Client: The target is a glutaminyl-peptide cyclotransferase from Bacteroidota: MLIYSDVVPKKYGYKVIHSYPHDREAFTQGLFYDKGSLFEGTGQESGSSLREVELETGKVLRQLNLSSSLFGEGITLYGEKIYQVTWTSKVGFVYDKSTFKLINKIYYQTQGWGLTTIKDQIVMSDGSNVIYFFEPETFTVVSRIEVYNNREKVDSLNELEYINGEIWANIWMSDRIARIDPASGKVLGYIDLKGILPESEQNHDTDVLNGIAYDQDGGRIFITGKKWPKLYEIRLIE

The starting design is a 79-residue minibinder: MTEEKKQIKYELYDIQKELYSMKYEVDVASPAFDLLFENMFDNDFDDGELLAEIAPELYEKRKIIEAQIKETQALIRSL

Backbone model:
Amino acid sequence: MLIYSDVVPKKYGYKVIHSYPHDREAFTQGLFYDKGSLFEGTGQESGSSLREVELETGKVLRQLNLSSSLFGEGITLYGEKIYQVTWTSKVGFVYDKSTFKLINKIYYQTQGWGLTTIKDQIVMSDGSNVIYFFEPETFTVVSRIEVYNNREKVDSLNELEYINGEIWANIWMSDRIARIDPASGKVLGYIDLKGILPESEQNHDTDVLNGIAYDQDGGRIFITGKKWPKLYEIRLIE
Amino acid sequence: MTEEKKQIKYELYDIQKELYSMKYEVDVASPAFDLLFENMFDNDFDDGELLAEIAPELYEKRKIIEAQIKETQALIRSL
């Protein structure tokens, strides 16, 4: 069996269409767009939260803080429920989207990093090259894929978003997003976001690229990072 | 960032990962665990205050771990 993909990934650049304010205190671990709002999961001591954010202003409309013992990670929407995982505690939470009230707890066997939803499955990364697929109600693993490009396994998979039949994954400590075939785990392409946040807008707290959201109806792609002052709407360039 | 600084940052994040895991294990081992967990989403709930009252030895361990998390984060920030 081949360990490496037979696909040479395409290389994509980007064009910034708009920039929007982003809370510099947000250690972004999860992001999704729904019906005019961004929803953001944040981590770090005393800053772990679930947030609803107004896209145009960056204003936090609603916020639920997690216990200081938890480090918040990825979030995703499934129906009218928001799922949120935690980094090391092997427990996550299911909230009612409209009220932010806790509905249920979920448990898993690995670290929790990124989350997204594909049809009727919750999809999680754990910082390895593996992506896990869960049944949403019981949160049991139903399948997994291993992510490879044509040269190596693609490790450190972080925030996830499902876009037009592909899993898009931040790669931790990298300026690239991997575009992944969810059926095979093959990397179809990389998006190079080097330089998207100018040095003039960075400070000593500015951290890595993380956070991908997709407005399905408008076809808009949103990108941000941990403690970045901006969130960017982009278009890919081949 | 140099490859050396990037490697140091990876190692510091591994330490922080272990520290957060240990912090949660202190909570799980606490006789107040159910109460801590039930109130984890209450912004006005002071879980440190409860732990200090009911399980003072675990509270002291938790404080040491929290201080180490802060120190590790400061080192990461300095890179």
């Amino acid at each position: 069996m081949l360990i490496y993909s037979d696909v040479v990934p395409k290389k994509y650049g980007y064009k910034v269409i708009h920039s929007y304010p982003h809370d510099r205190e947000a250690f972004t671990q999860g992001l999704f767009y729904d019906k005019g709002s961004l929803f953001e999961g944040t981590g770090q001591e005393s800053g772990s939260s679930l947030r609803e954010v107004e896209l145009e202003t960056g204003k936090v409309l609603r916020q639920l803080n997690l216990s200081s013992s938890l480090f918040g990670e990825g979030i995703t929407l499934y129906g009218e429920k928001i799922y949120q995982v935690t980094w090391t505690s092997k427990v996550g939470f299911v909230y009612d989207k409209s009220t932010f009230k806790l509905i249920n707890k979920i448990y898993y066997q690995t670290q929790g990093w990124g989350l997204t939803t594909i049809k009727d499955q919750i999809v999680m990364s754990d910082g390895s090259n593996v992506i896990y697929f869960f049944e949403p109600e019981t949160f049991t693993v139903v399948s997994r894929i291993e992510v490879y490009n044509n040269r190596e396994k693609v490790d450190s998979l972080n925030e996830l978003e499902y876009i037009n039949g592909e899993i898009w994954a931040n790669i931790w400590m990298s300026d690239r997003i991997a575009r992944i075939d969810p059926a095979s785990g093959k990397v179809l392409g990389y998006i190079d976001l080097k330089g998207i946040l100018p040095e003039s807008e960075q400070n000593h707290d500015t951290d890595v690229l993380n956070g991908i959201a997709y407005d399905q109806d408008g076809g808009r792609i949103f990108i941000t990072g941990k403690k970045w002052p901006k969130l960017y709407e982009i278009r890919l360039i081949e | 960032m140099t490859e050396e600084k990037k490697q140091i940052k990876y190692e510091l994040y591994d330490i922080q990962k272990e520290l957060y895991s240990m912090k949660y294990e202190v909570d799980v081992a606490s006789p107040a665990f159910d109460l801590l967990f039930e109130n984890m989403f209450d912004n006005d709930f002071d879980d440190g205050e409860l732990l200090a009252e009911i399980a003072p030895e675990l509270y002291e361990k938790r404080k040491i771990i929290e201080a180490q998390i802060k120190e590790t984060q400061a080192l990461i920030r300095s890179l």

What does the site look like?

Consultant: At one end, target loops present Trp172, Met173 and Asp207. The middle offers Leu70, Phe71 and Trp87 beside the polar Ser67, Ser68, Ser69 and Thr88. At the other end, strands carry a hydrophobic patch around Leu64, Phe93 and Tyr95. The binder's first helix spans the loops, while its second helix and the following loop cover the strands. All structures and changes in binding here come from computation, not experiment. Each variant is compared with the template, the best design so far.

Client: What happens with Lys9 to Asn in the binder's first helix, plus Met40 to Leu in its loop?

Consultant: That variant comes out behind in the prediction. In the template, Lys9 lies against target Met173 and forms a salt bridge with Asp207. Met40 touches target Ser67, Leu70 and Phe93, with a backbone hydrogen bond to Ser67. Losing the charge or branching the flexible side chain could hurt, but the variant cannot be placed reliably, so the cause is uncertain.

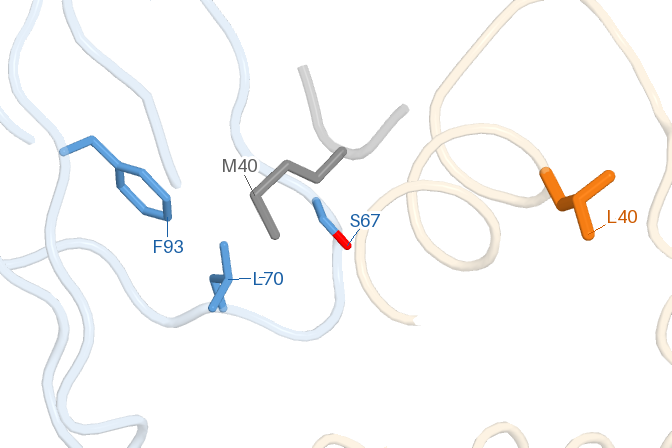
Met40 to Leu, overlaid on the earlier pose near Ser67, Leu70 and Phe93, with the old side chain gray, the new one orange and target residues blue. Throughout, dashed lines are the polar contacts of just the one model drawn; only those that persist from model to model count as bonds in the text.

Client: And Phe41 to Asn, in that loop?

Consultant: The prediction is about level, so the template stays. Phe41 covers target Leu64, Leu66, Phe93, Tyr95 and Leu102, whereas the small, polar Asn only grazes Leu64 and the stretch around Leu102. The contacts don't explain why this costs so little.

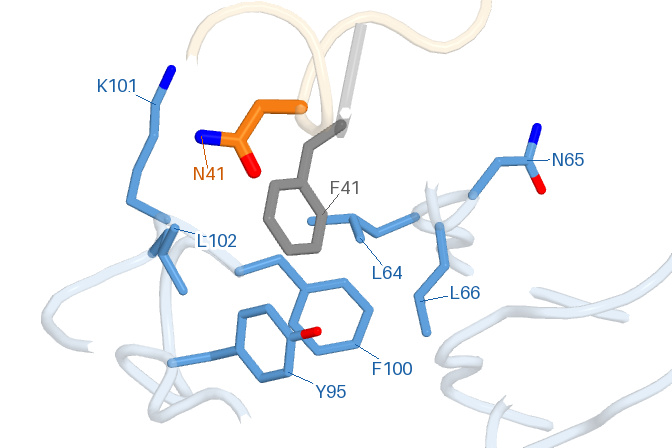
Phe41 to Asn, with target Leu64, Leu66, Tyr95 and Leu102.

Client: What about Tyr10 to Trp, in the first helix?

Consultant: The model finds little difference, and Tyr stays. Either ring rests against target Trp172 and Met173, so extra aromatic surface seems to add nothing.

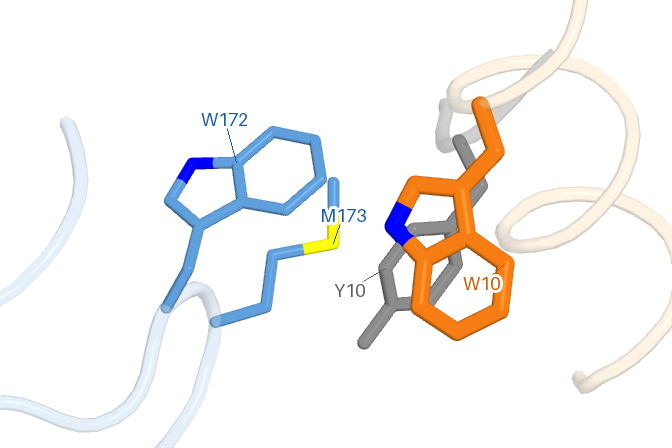
Tyr10 to Trp, beside target Trp172 and Met173.

Client: Further along that helix, Gln16 to Leu?

Consultant: This variant is more likely to bind, by the model, and becomes the template. Both side chains meet target Trp87, but nonpolar Leu probably suits the indole ring better than an amide that needs hydrogen-bond partners. Binder Gln73 also settles against target Gln44 and Glu45.

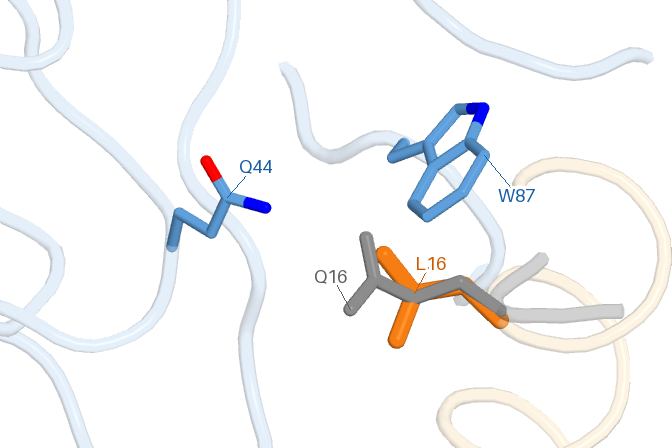
Gln16 to Leu, with target Gln44 and Trp87.

Client: How does Gln73 to Ser fare, in the fourth helix?

Consultant: It roughly ties in the prediction and isn't kept. Gln73 leans on target Gln44 and Glu45, while the shorter Ser scarcely reaches Glu45. Binder Arg77 also loses its salt bridge to target Asp205, suggesting that these contacts contribute little.

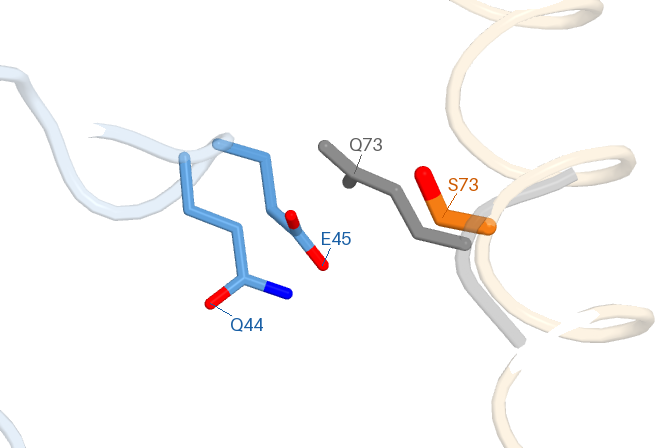
Gln73 to Ser, near target Gln44 and Glu45.

Client: Suppose Gln73 to Arg comes with Asp27 to His, in the first helix?

Consultant: By the model, that pair is less likely to bind. Arg73 keeps the contacts with target Gln44 and Glu45. His27 touches target Ser69 without the hydrogen bond that Asp makes, and binder Arg62 loses its bond to that serine too. Those losses may outweigh a bond gained between binder Asp47 and target Ser67, though neither substitution is isolated.

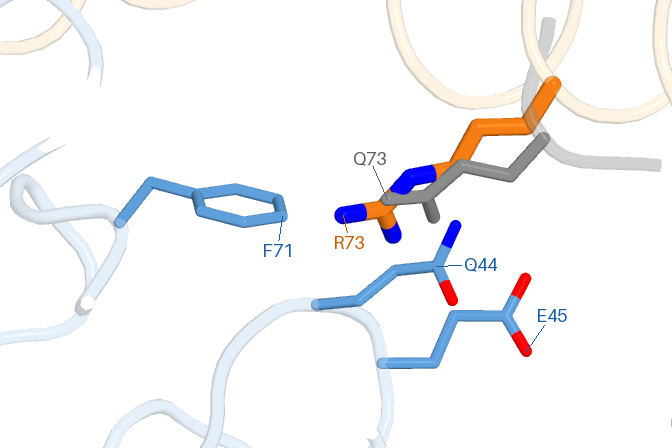
Gln73 to Arg, with target Gln44, Glu45 and Phe71.

Client: What does Phe37 to Leu do in the second helix?

Consultant: It puts the design behind in the prediction. Phe37 lies on target Phe93 and Lys105; Leu keeps Lys105 but trades Phe93 for Val91. The first helix's contacts shift too, with binder Tyr24 leaving target Leu70 and binder Lys23 losing its bond to the backbone of target Ser68. An aromatic ring may be needed to reach Phe93 and seat the binder.

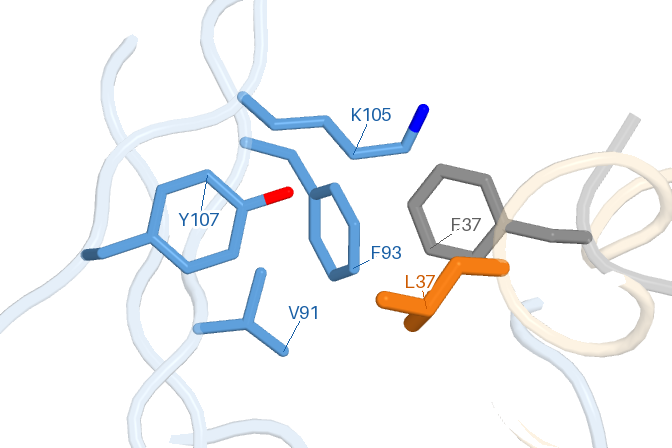
Phe37 to Leu, among target Val91, Phe93, Lys105 and Tyr107.

Client: And Phe41 to Tyr, with Arg62 to Leu in the fourth helix?

Consultant: That variant comes out far behind in the prediction, with no dependable placement on the target. Leu cannot make Arg62's hydrogen bonds to target Ser68 and Ser69, and Tyr adds a hydroxyl where Phe41 meets the hydrophobic strands. Either or both could be responsible.

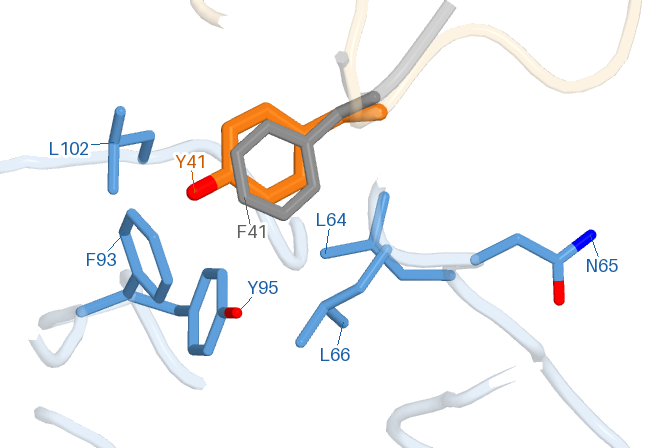
Phe41 to Tyr, with target Leu64, Leu66, Phe93, Tyr95 and Leu102.

Client: Also in the fourth helix, Glu66 to Thr?

Consultant: Predicted binding is essentially unchanged, so Glu stays. It only brushes target Ser68 in the template, and Thr makes no lasting contact. The position looks peripheral.

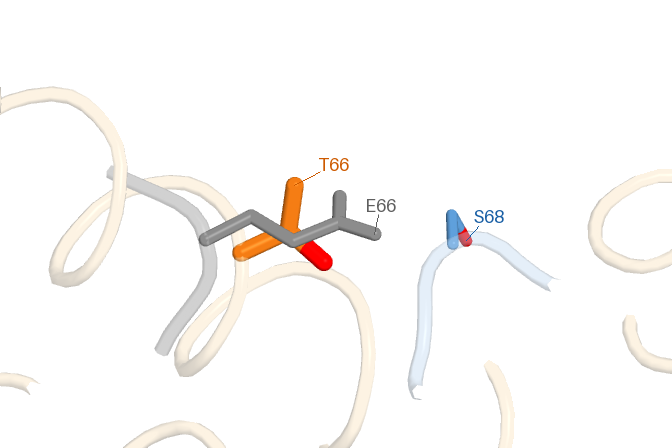
Glu66 to Thr, near target Ser68.

Client: What about Lys17 to Gly, in the first helix?

Consultant: It comes out ahead in the prediction and joins Leu16 in the template. Lys17 rests on target Trp87 and Thr88. With that side chain gone, binder Gly17 and Ser21 form backbone hydrogen bonds with Thr88, and binder Tyr24 reaches target Val91. Gly usually destabilizes a helix, but here it may allow a closer approach.

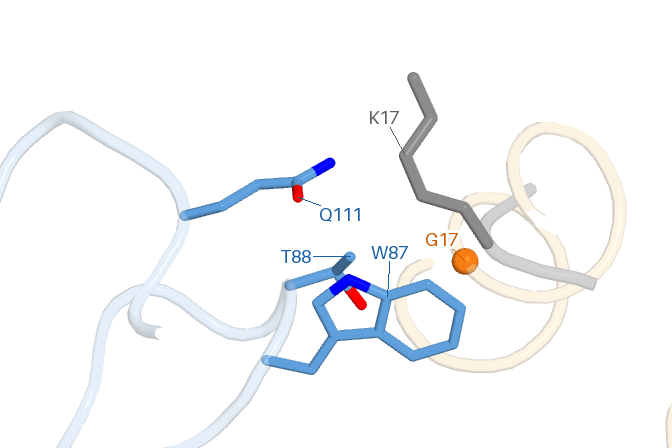
Lys17 to Gly, with target Trp87, Thr88 and Gln111.

Client: One turn along, Tyr20 to Trp?

Consultant: The model rates it about even, and the template stands. Tyr20 contacts target Phe71 and Trp87, and the larger Trp adds Ser69 and Leu70. However, binder Lys23 loses a hydrogen bond to target Ser68, perhaps offsetting the gain.

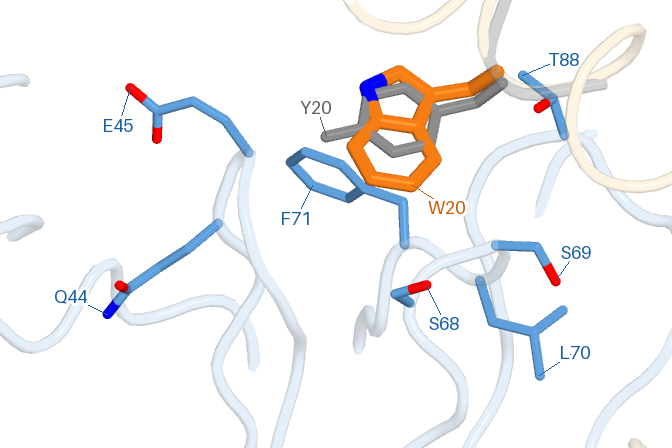
Tyr20 to Trp, with target Ser68, Ser69, Leu70 and Phe71.

Client: And Phe37 to Trp?

Consultant: The prediction hardly moves, so Phe remains. Trp keeps target Phe93 and Lys105 but gives up Leu102, which Phe touches in this template. Alongside the Leu result, this suggests that having a ring matters more than its size.

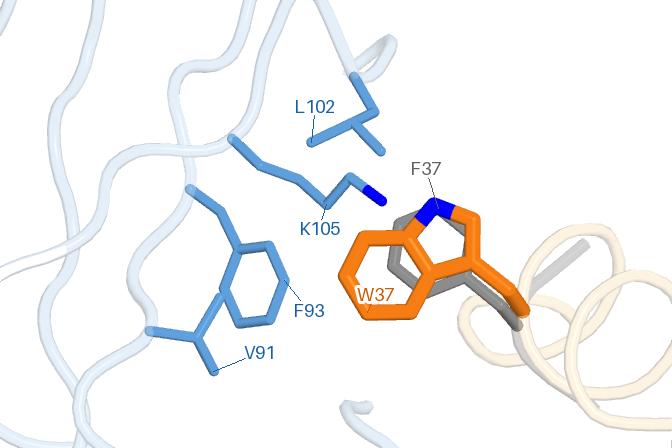
Phe37 to Trp, among target Val91, Phe93, Leu102 and Lys105.

Client: How about Phe41 to Tyr with Asn43 to Gln, both in the loop?

Consultant: Together they leave the design less likely to bind, by the model. Of the target patch under Phe41, Tyr retains only Leu64. Asn43 hydrogen-bonds to target Asn65, whereas the longer Gln merely skims Gln63 and Asn65. Both pairs containing Tyr41 fall behind, which makes it suspect without isolating it.

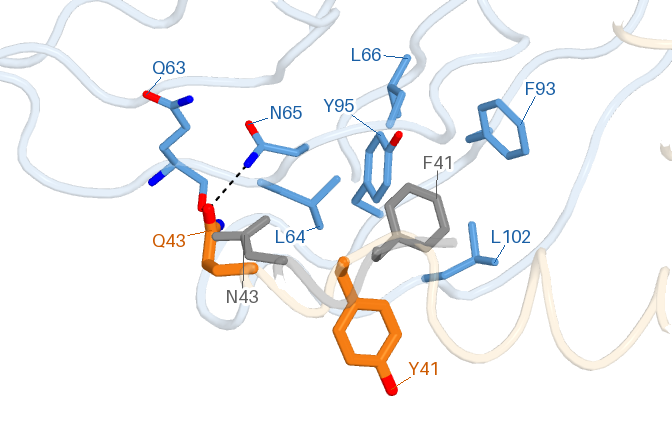
Phe41 to Tyr and Asn43 to Gln, with target Gln63, Leu64, Asn65 and Tyr95.

Client: Back in the first helix, Tyr10 to Ile?

Consultant: This one comes out ahead in the prediction and is carried forward. Ile touches target Trp172 and Met173 just as Tyr does, so the contacts alone don't explain it. Since Trp brings no gain here, a compact aliphatic side chain may fit better than a ring.

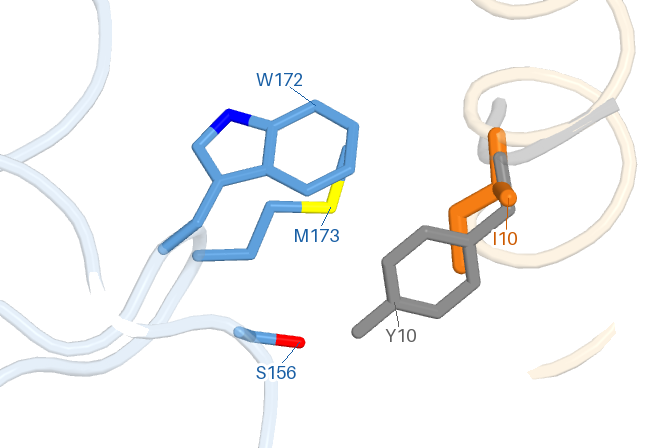
Tyr10 to Ile, with target Ser156, Trp172 and Met173.

Client: What if Tyr20 to Trp and Phe41 to Asn are combined?

Consultant: The variant is more likely to bind, by the model, and becomes the template. Trp20 keeps Tyr's contacts with target Leu70, Phe71 and Trp87 and adds Glu45 and Ser69. Asn41 trades target Leu64 for Phe93, keeps Tyr95 and Leu102, and hydrogen-bonds to Tyr95. Nearby, binder Phe37 and Asn43 gain backbone-mediated bonds with target Lys105 and Gln63, respectively. The binder gives up Lys9's salt bridge, Gly17's bond to target Thr88 and a bond from Lys23 to target Ser68. Each substitution alone is neutral on an earlier template, so they may cooperate, or depend on the intervening changes.

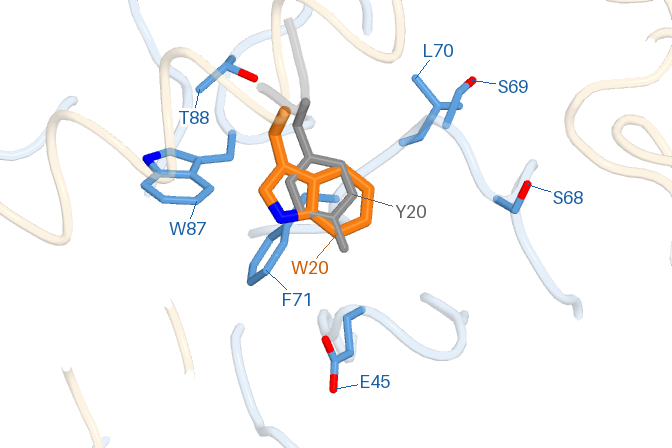
Tyr20 to Trp, with target Glu45, Ser69, Leu70, Phe71 and Trp87.

Client: Which design is best overall?

Consultant: That one, carrying Ile10, Leu16, Gly17, Trp20 and Asn41. It comes out far ahead of the start in the prediction, with a confidently modelled interface. Its sequence is: MTEEKKQIKIELYDILGELWSMKYEVDVASPAFDLLFENMNDNDFDDGELLAEIAPELYEKRKIIEAQIKETQALIRSL

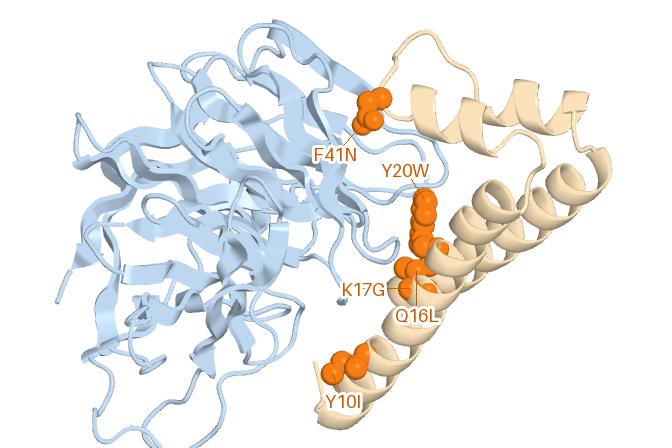
The final complex, with the target pale blue, the binder pale orange and side chains that differ from the start as orange spheres.

Client: So what does this target want from a binder?

Consultant: Along the first helix, the predictions favor aliphatic side chains against the target's tryptophans: Ile10 on Trp172 and Met173, and Leu16 on Trp87. They prefer Gly to Lys at binder position 17, facing target Thr88, and accept a large aromatic at 20, over target Leu70 and Phe71.

Across the strands, they favor an aromatic at binder position 37. Position 41 takes Phe or Asn, with Asn ahead only alongside Trp20. Positions 66 and 73 seem to matter little.

The predictions argue against Leu37 and, less certainly, Tyr41. They also favor retaining binder Lys9, Met40 and the hydrogen-bonding Asp27, Asn43 and Arg62, although that evidence comes entirely from paired substitutions.